# Side-chain chemistry of a minibinder against a Caudoviricetes coil containing protein

The binding site on this coil containing protein, from an unclassified Caudoviricetes virus, poses a mixed chemical problem. A partner must cover a largely aliphatic helical surface while accommodating the aromatic, polar and charged groups around it. Every structure and outcome described here is computed, and none comes from a binding experiment.

Target sequence: MSNSVPFGATHVNSVNGKYFKVEGGVVVFTYGISNPNRNNGTMIKDCPWINEINSHENIEESTSDKIQSLKDLQINSVCDEYMKGLYNGLELAQSVIDNREPEFLE

The starting binder, three helices in 67 residues, is the first lead: NRPVEMIVRGFAKGKNPLTVEDMIDILSIAEKEFEKKGLSPGPMIKINLAMADDVKRRLRKLLKELQ

Backbone model:
């Protein structure tokens, strides 16, 4: 279903629907927030949930599967408090969806 | 020592990527997906839902401090 895609948007967050303008692999504008420059400089290679608009390749994946893909990326790089926090937040979300106990990293 | 503090502390120490706002949204989506199932939450899931709400509350506070 085509929502009202903002003019100039090139990418969308596949989990929450947030729109972005990306140039050279880097966010240069965020639509629908009060400070559209807040996320500028973010590299999309670090954000696998940000995809080109009209990509259909993973649209039908379940939310749990999308979260699992993000966790798989984090487990290969988990070495500091930020990456552990991100992984554990994703695990908490997934555990709610899957109705199971979360298994947090230490 | 609480799981909630561990999650939030990670975001407080890291760079300021999209993931703080995205994490709040992901937790909200997960809660909504559970509601769609129509199941009564058992004791474990009630704890997990409470943790998710607490994490979202603390992450929203962190976002305000980053502005």
């Amino acid at each position: 279903m085509s929502n009202s895609v903002p003019f100039g948007a090139t990418h969308v967050n596949s989990v929450n629907g947030k729109y972005f303008k990306v140039e050279g692999g880097v966010v240069v504008f965020t639509y629908g927030i009060s400070n559209p420059n807040r996320n500028n400089g973010t590299m999309i290679k670090d954000c696998p949930w940000i995809n080109e608009i009209n990509s259909h390749e993973n649209i039908e994946e379940s939310t749990s599967d999308k979260i699992q893909s993000l966790k798989d990326l984090q487990i290969n790089s988990v070495c500091d408090e930020y990456m552990k926090g991100l992984y554990n937040g994703l695990e908490l979300a997934q555990s709610v969806i899957d109705n199971r106990e979360p298994e947090f990293l230490e | 020592n609480r799981p909630v503090e561990m999650i939030v502390r990670g975001f407080a120490k890291g760079k300021n990527p999209l993931t703080v706002e995205d994490m709040i949204d992901i937790l909200s989506i997960a809660e909504k997906e559970f509601e769609k199932k129509g199941l009564s939450p058992g004791p474990m899931i009630k704890i997990n839902l409470a943790m998710a709400d607490d994490v979202k509350r603390r992450l929203r506070k962190l976002l305000k401090e980053l502005q």

## A30L

The A30L mutation makes the modelled interaction much weaker. Ala30, in binder helix 2, sits against target Ala93, Val96 and Ile97, whereas the leucine mutant cannot be placed reliably. The helices probably approach so closely that there is room for little more than a methyl group.

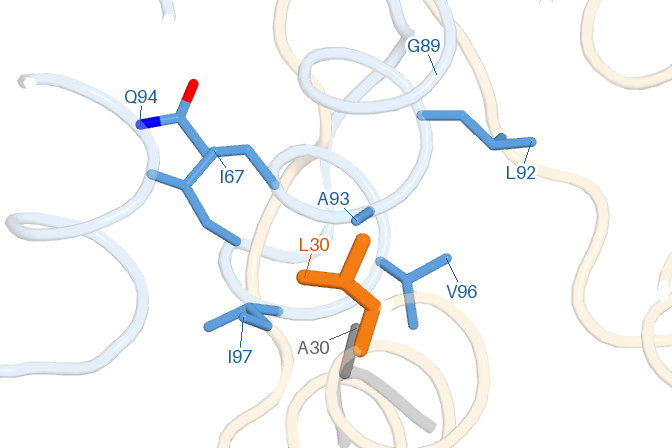
A30L overlaid on the lead's pose, with the old side chain gray, the new one orange and target residues, including Ala93, Val96 and Ile97, blue. Here and below, any dashes link polar atoms that lie close in one sampled model; the description keeps to bonds found in a majority of the models.

## L27Q

With L27Q, the modelled interaction weakens sharply. Leu27 of binder helix 2 covers target Leu92 and Ala93, and no dependable binding mode remains after its replacement. An amide would presumably lose water here without gaining hydrogen bonds.

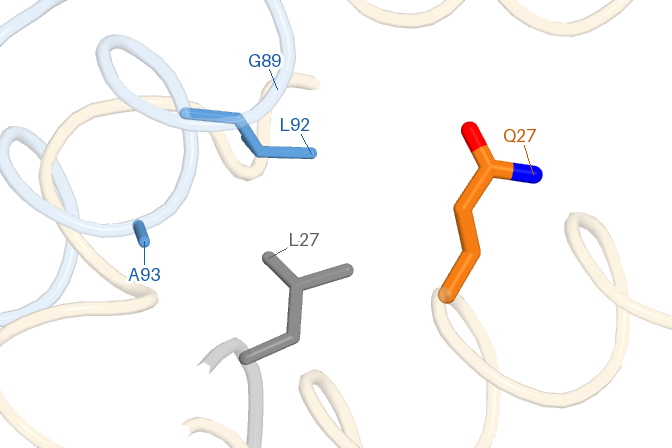
L27Q overlaid on the lead's pose, beside target Gly89, Leu92 and Ala93.

## E31W

E31W also gives a far weaker modelled interaction. Binder Glu31 only grazes target Val96, yet tryptophan leaves the complex poorly defined. So marginal a contact does not explain the loss, although the indole may be too bulky.

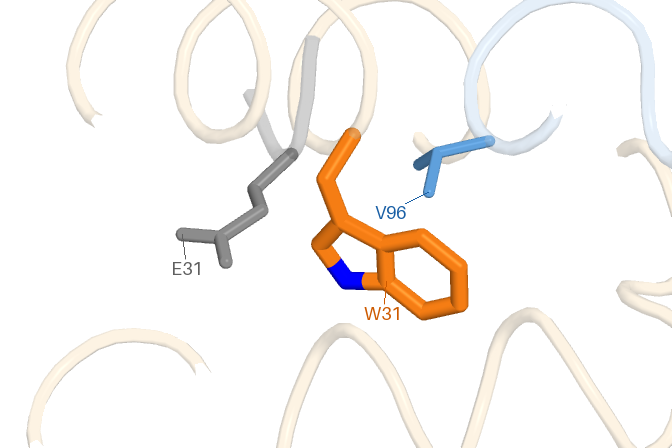
E31W overlaid on the lead's pose, near target Val96.

## D25T

The modelled interaction gets weaker with D25T. Binder Asp25 skims target Asn16 and Lys18, while threonine settles against target Val15, and binder Asp22 loses its salt bridge to that lysine. Removing negative charge here may cost more than the new packing returns.

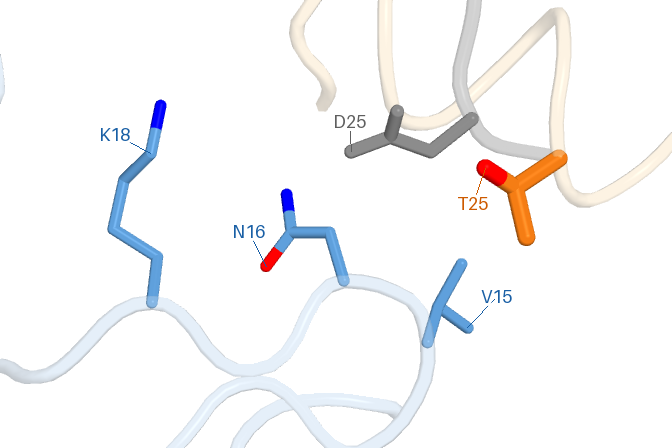
D25T with target Val15, Asn16 and Lys18.

## P17I/L27Q/I45L

Combining P17I/L27Q/I45L weakens the modelled interaction greatly. In the current lead, binder Pro17 meets target Tyr82, binder Leu27 covers target Leu92 and Ala93, and binder Ile45 touches target Val96. The mutant has no reliable placement. L27Q alone has the same effect, so the other mutations cannot be judged.

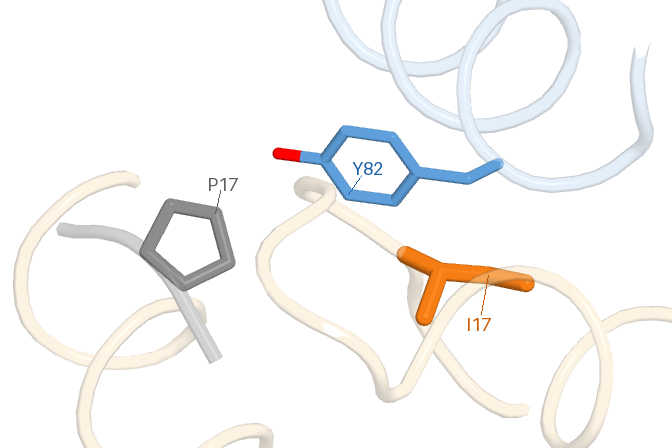
P17I overlaid on the lead's pose, beside target Tyr82.

## L27H

For L27H, the modelled interaction is again much weaker. The leucine's packing against target Leu92 and Ala93 gives way to an uncertain arrangement. Histidine and glutamine differ in shape but share polarity, which suggests that this patch prefers hydrocarbon.

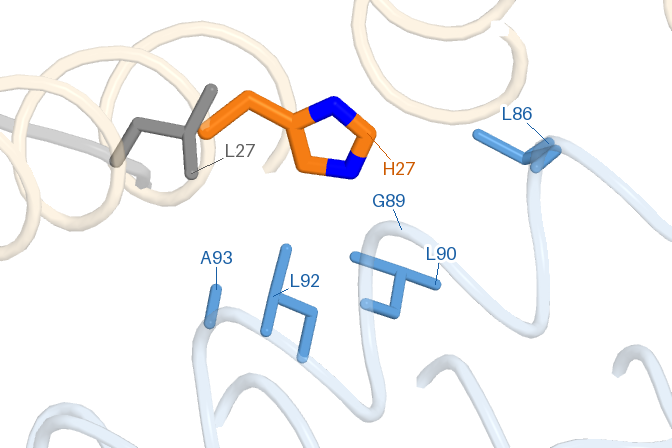
L27H with target Leu86, Gly89, Leu90, Leu92 and Ala93.

## E31K/E33F

The E31K/E33F mutant strengthens the modelled interaction and becomes the current lead. Binder Glu33 donates no charge to a salt bridge but hydrogen-bonds to target Thr63; phenylalanine gives up that bond and lies against both target Thr63 and Ile97. Binder Lys31, like the glutamate, only brushes target Val96. Elsewhere, binder Phe11 and Met23 gain contact with target Trp49. Added nonpolar contact or the altered charge could be responsible, and neither mutation is tested alone.

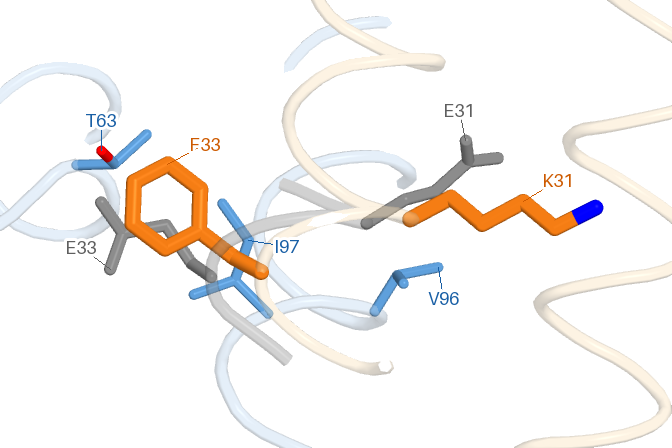
E31K/E33F with target Thr63, Val96 and Ile97.

## A30N/L49Y

A much weaker modelled interaction follows from A30N/L49Y. Binder Ala30 and Leu49, the latter in helix 3, both rest on target Val96, and the mutant finds no convincing orientation. Larger, more polar groups probably suit this nonpolar spot poorly, though their separate effects are unresolved.

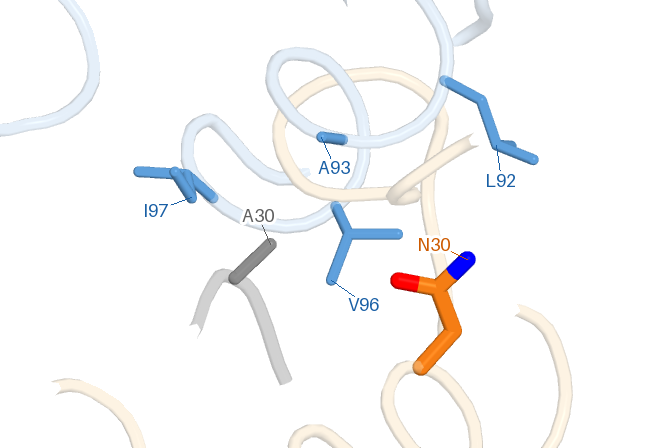
A30N overlaid on the lead's pose, facing target Leu92, Ala93, Val96 and Ile97.

## T19A

T19A makes the modelled interaction much stronger and is carried forward. Thr19, early in binder helix 2, touches target Cys47 and hydrogen-bonds to target Tyr82. Alanine instead nestles against target Trp49 and Tyr82. Binder Met23 also regains contact with target Leu90, and binder Asp25 forms a hydrogen bond to target Asn16. The smaller side chain plausibly lets the helix seat more closely, outweighing the lost hydroxyl.

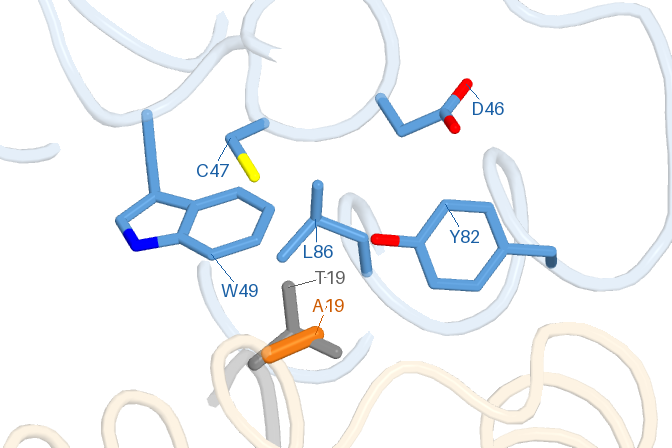
T19A among target Asp46, Cys47, Trp49, Tyr82 and Leu86.

## I47A

With I47A, the modelled interaction becomes far weaker. Neither side chain at this position in binder helix 3 contacts the target consistently, but the binder shifts. Its Lys13 loses a salt bridge to target Glu81, and its Asn16 loses a hydrogen bond to target Tyr82. The effect appears indirect, perhaps acting through the binder's own packing.

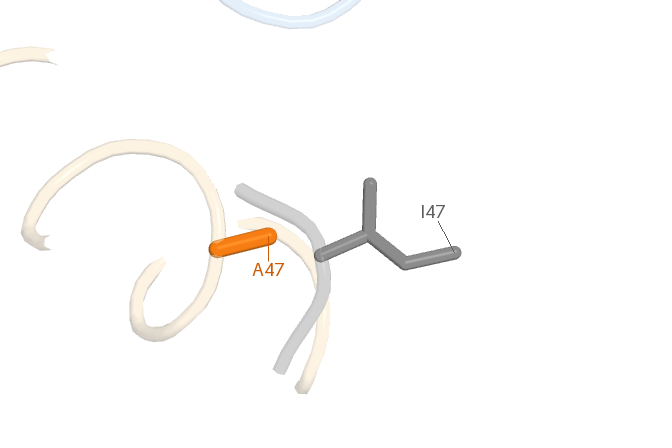
I47A with the old binder overlaid on the new pose and no target residue near enough to draw.

## A30I/I45L/M51F

A30I/I45L/M51F substantially weakens the modelled interaction. Binder Ile30 and Leu45 keep their predecessors' partners, but binder Phe51 retains only target Leu92, where methionine also reaches target Phe104. Binder Leu27 loses contact with target Leu92. Extra bulk at binder position 30 may wedge the helices apart, although any of the mutations could contribute.

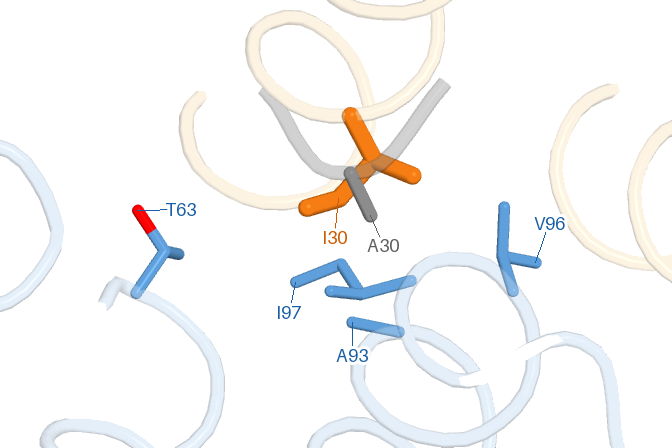
A30I with target Thr63, Ala93, Val96 and Ile97.

## K31Q/P41S

The modelled interaction is much weaker for K31Q/P41S. Binder residue 31 stays at the fringe of target Val96, and binder loop residue 41 has no persistent partner before or after. Other contacts rearrange, including the loss of binder Leu49 from target Val96, but they offer no clear explanation.

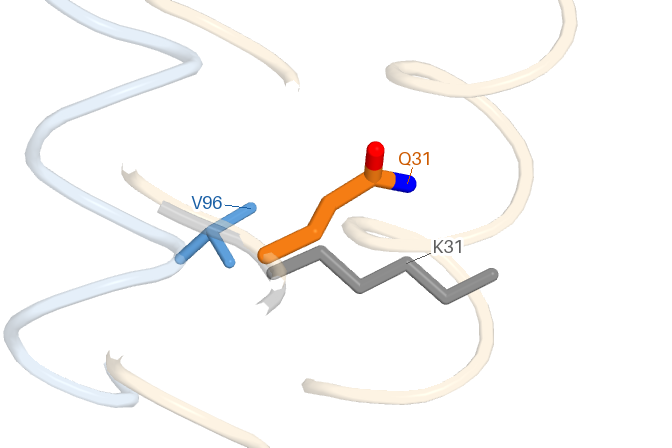
K31Q near target Val96.

## A30Y/N48Q

A30Y/N48Q leaves the modelled interaction far weaker. Binder Tyr30 keeps target Val96 but loses the alanine's contacts with target Ala93 and Ile97. Binder Gln48 lies against target Val96 and Pro102, without the asparagine's hydrogen bond to the backbone of target Arg100. Both an oversized ring and an overlong amide are plausible causes.

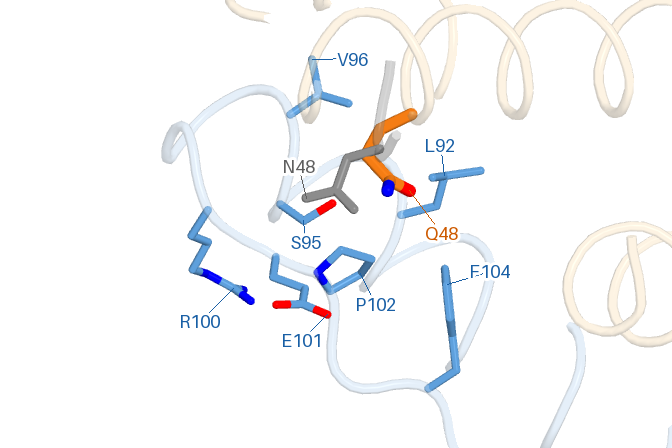
N48Q with nearby target residues, including Val96, Arg100 and Pro102.

## A19F/M51F

In the A19F/M51F mutant, the modelled interaction weakens greatly. Binder Phe19 keeps target Tyr82 but loses target Trp49, while binder Phe51 again misses target Phe104. Each ring reaches fewer partners than the residue it replaces, suggesting that fit matters more here than pairing aromatic groups.

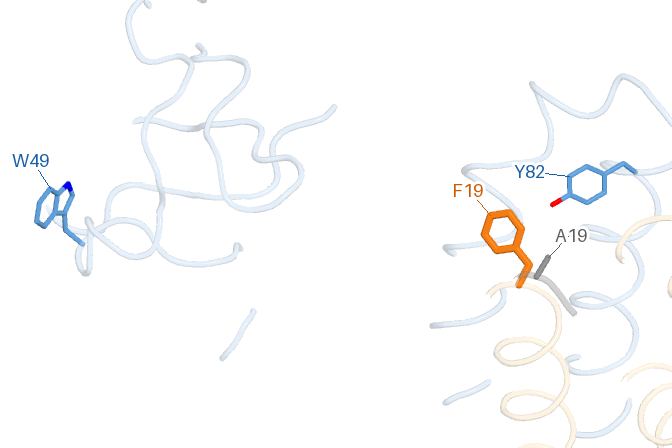
A19F with target Trp49 and Tyr82.

## I29D/F34I

I29D/F34I produces a much weaker modelled interaction. Binder Ile34 engages target Val96 and Ile97, where phenylalanine makes only glancing contacts in the current lead. However, binder Asp29 largely gives up the isoleucine's packing against target Asn16, and binder Ala19 parts from target Trp49. The cost of desolvating a carboxylate may contribute.

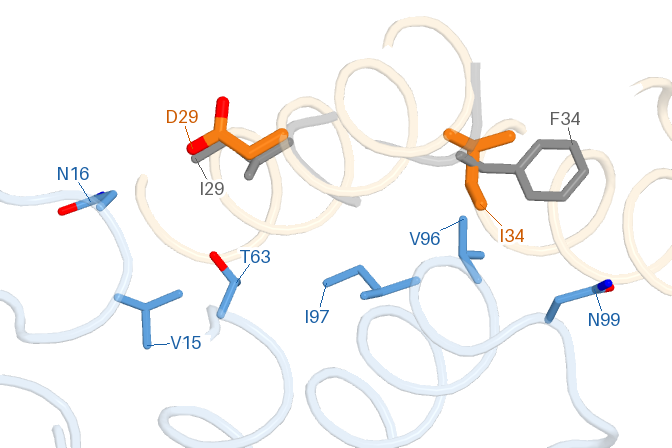
I29D/F34I with target residues including Val15, Asn16, Val96 and Ile97.

## K31Q/F33E/I47A

The modelled interaction gets stronger with K31Q/F33E/I47A, which becomes the current lead. Restored binder Glu33 trades the ring's contact with target Ile97 for the hydrogen bond to target Thr63. Binder Gln31 remains peripheral, and binder Ala47 has no stable target partner. Binder Leu18 and Ile29 gain contacts with target Thr42 and Val15, respectively.

I47A is harmful alone and K31Q appears in an earlier unfavorable pair, so their effects seem to depend on context. The recovered hydrogen bond may help, but its contribution is not isolated.

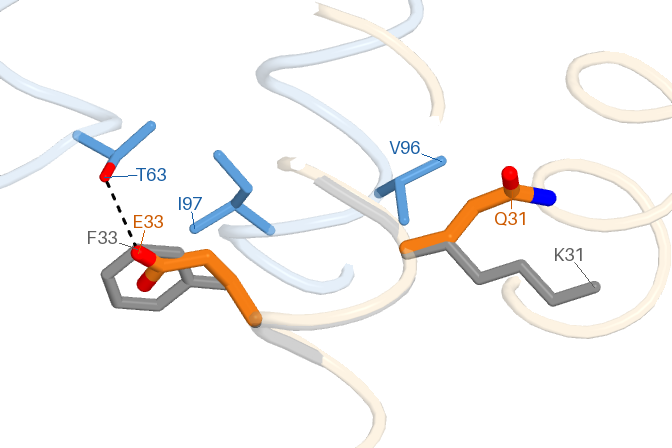
K31Q/F33E with target Thr63, Val96 and Ile97.

## P41S/M51L

P41S/M51L leaves the modelled interaction essentially unchanged, and the current lead stays. Binder Ser41, like proline, makes no lasting target contact. Binder Leu51 keeps target Leu92 but releases target Phe104, which binder Met6 and Ile7 now touch, possibly in compensation.

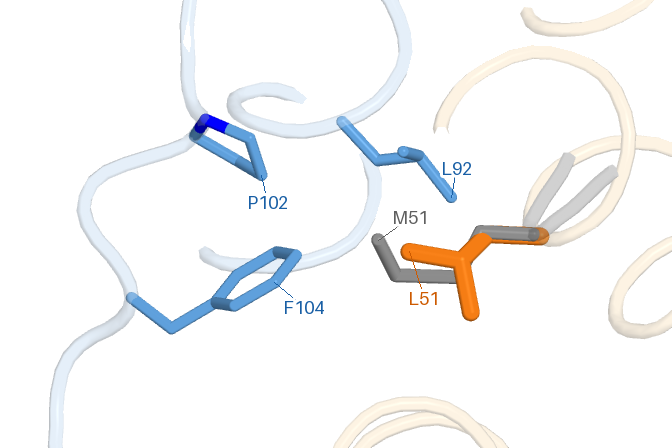
M51L with target Leu92, Pro102 and Phe104.

## The design carrying T19A/E31Q/I47A

The best design overall comes from the K31Q/F33E/I47A mutant. It differs from the start by T19A/E31Q/I47A, and its modelled interaction is much stronger, with a confidently predicted interface.

Final sequence: NRPVEMIVRGFAKGKNPLAVEDMIDILSIAQKEFEKKGLSPGPMIKANLAMADDVKRRLRKLLKELQ

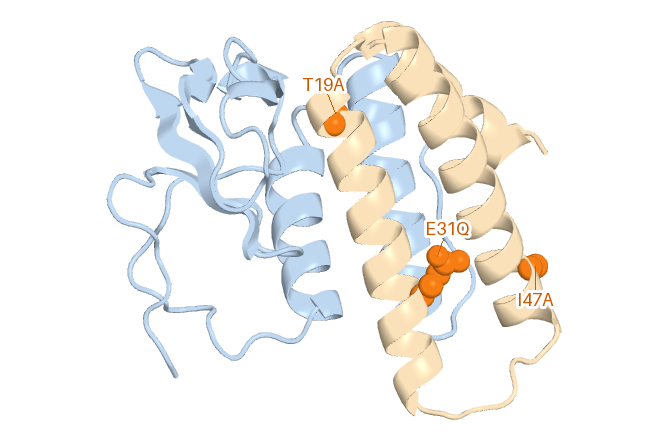
The final complex, with the target pale blue, the binder pale orange and the T19A/E31Q/I47A side chains as orange spheres.

## What the target asks of a binder

The predictions favor a closely fitting nonpolar face on binder helix 2. Its Met23, Ile26, Leu27 and Ala30 cover the target helix from Gly89 to Ile97, while its Ala19 meets target Trp49 and Tyr82. Single mutations support alanine at binder positions 19 and 30 and leucine at 27. On the flanks, binder Ile7 and Phe11 extend the packing, binder Ile45 touches target Val96, and methionine or leucine appears acceptable at binder position 51.

Polar contacts surround this core in the favored model, although most are not tested individually. Binder Lys13, Glu21 and Asp22 form salt bridges with target Glu81, Arg38 and Lys18, respectively. Binder Asp25, Glu33 and Asn48 hydrogen-bond to target Asn16, Thr63 and the Arg100 backbone.

Within the binder, the predictions argue against enlarging residues 19 or 30, making residue 27 polar, placing tryptophan at 31 or exchanging Asp25 for threonine. Positions with little direct contact, such as 31 and 47, are best assessed together with the mutations that accompany them.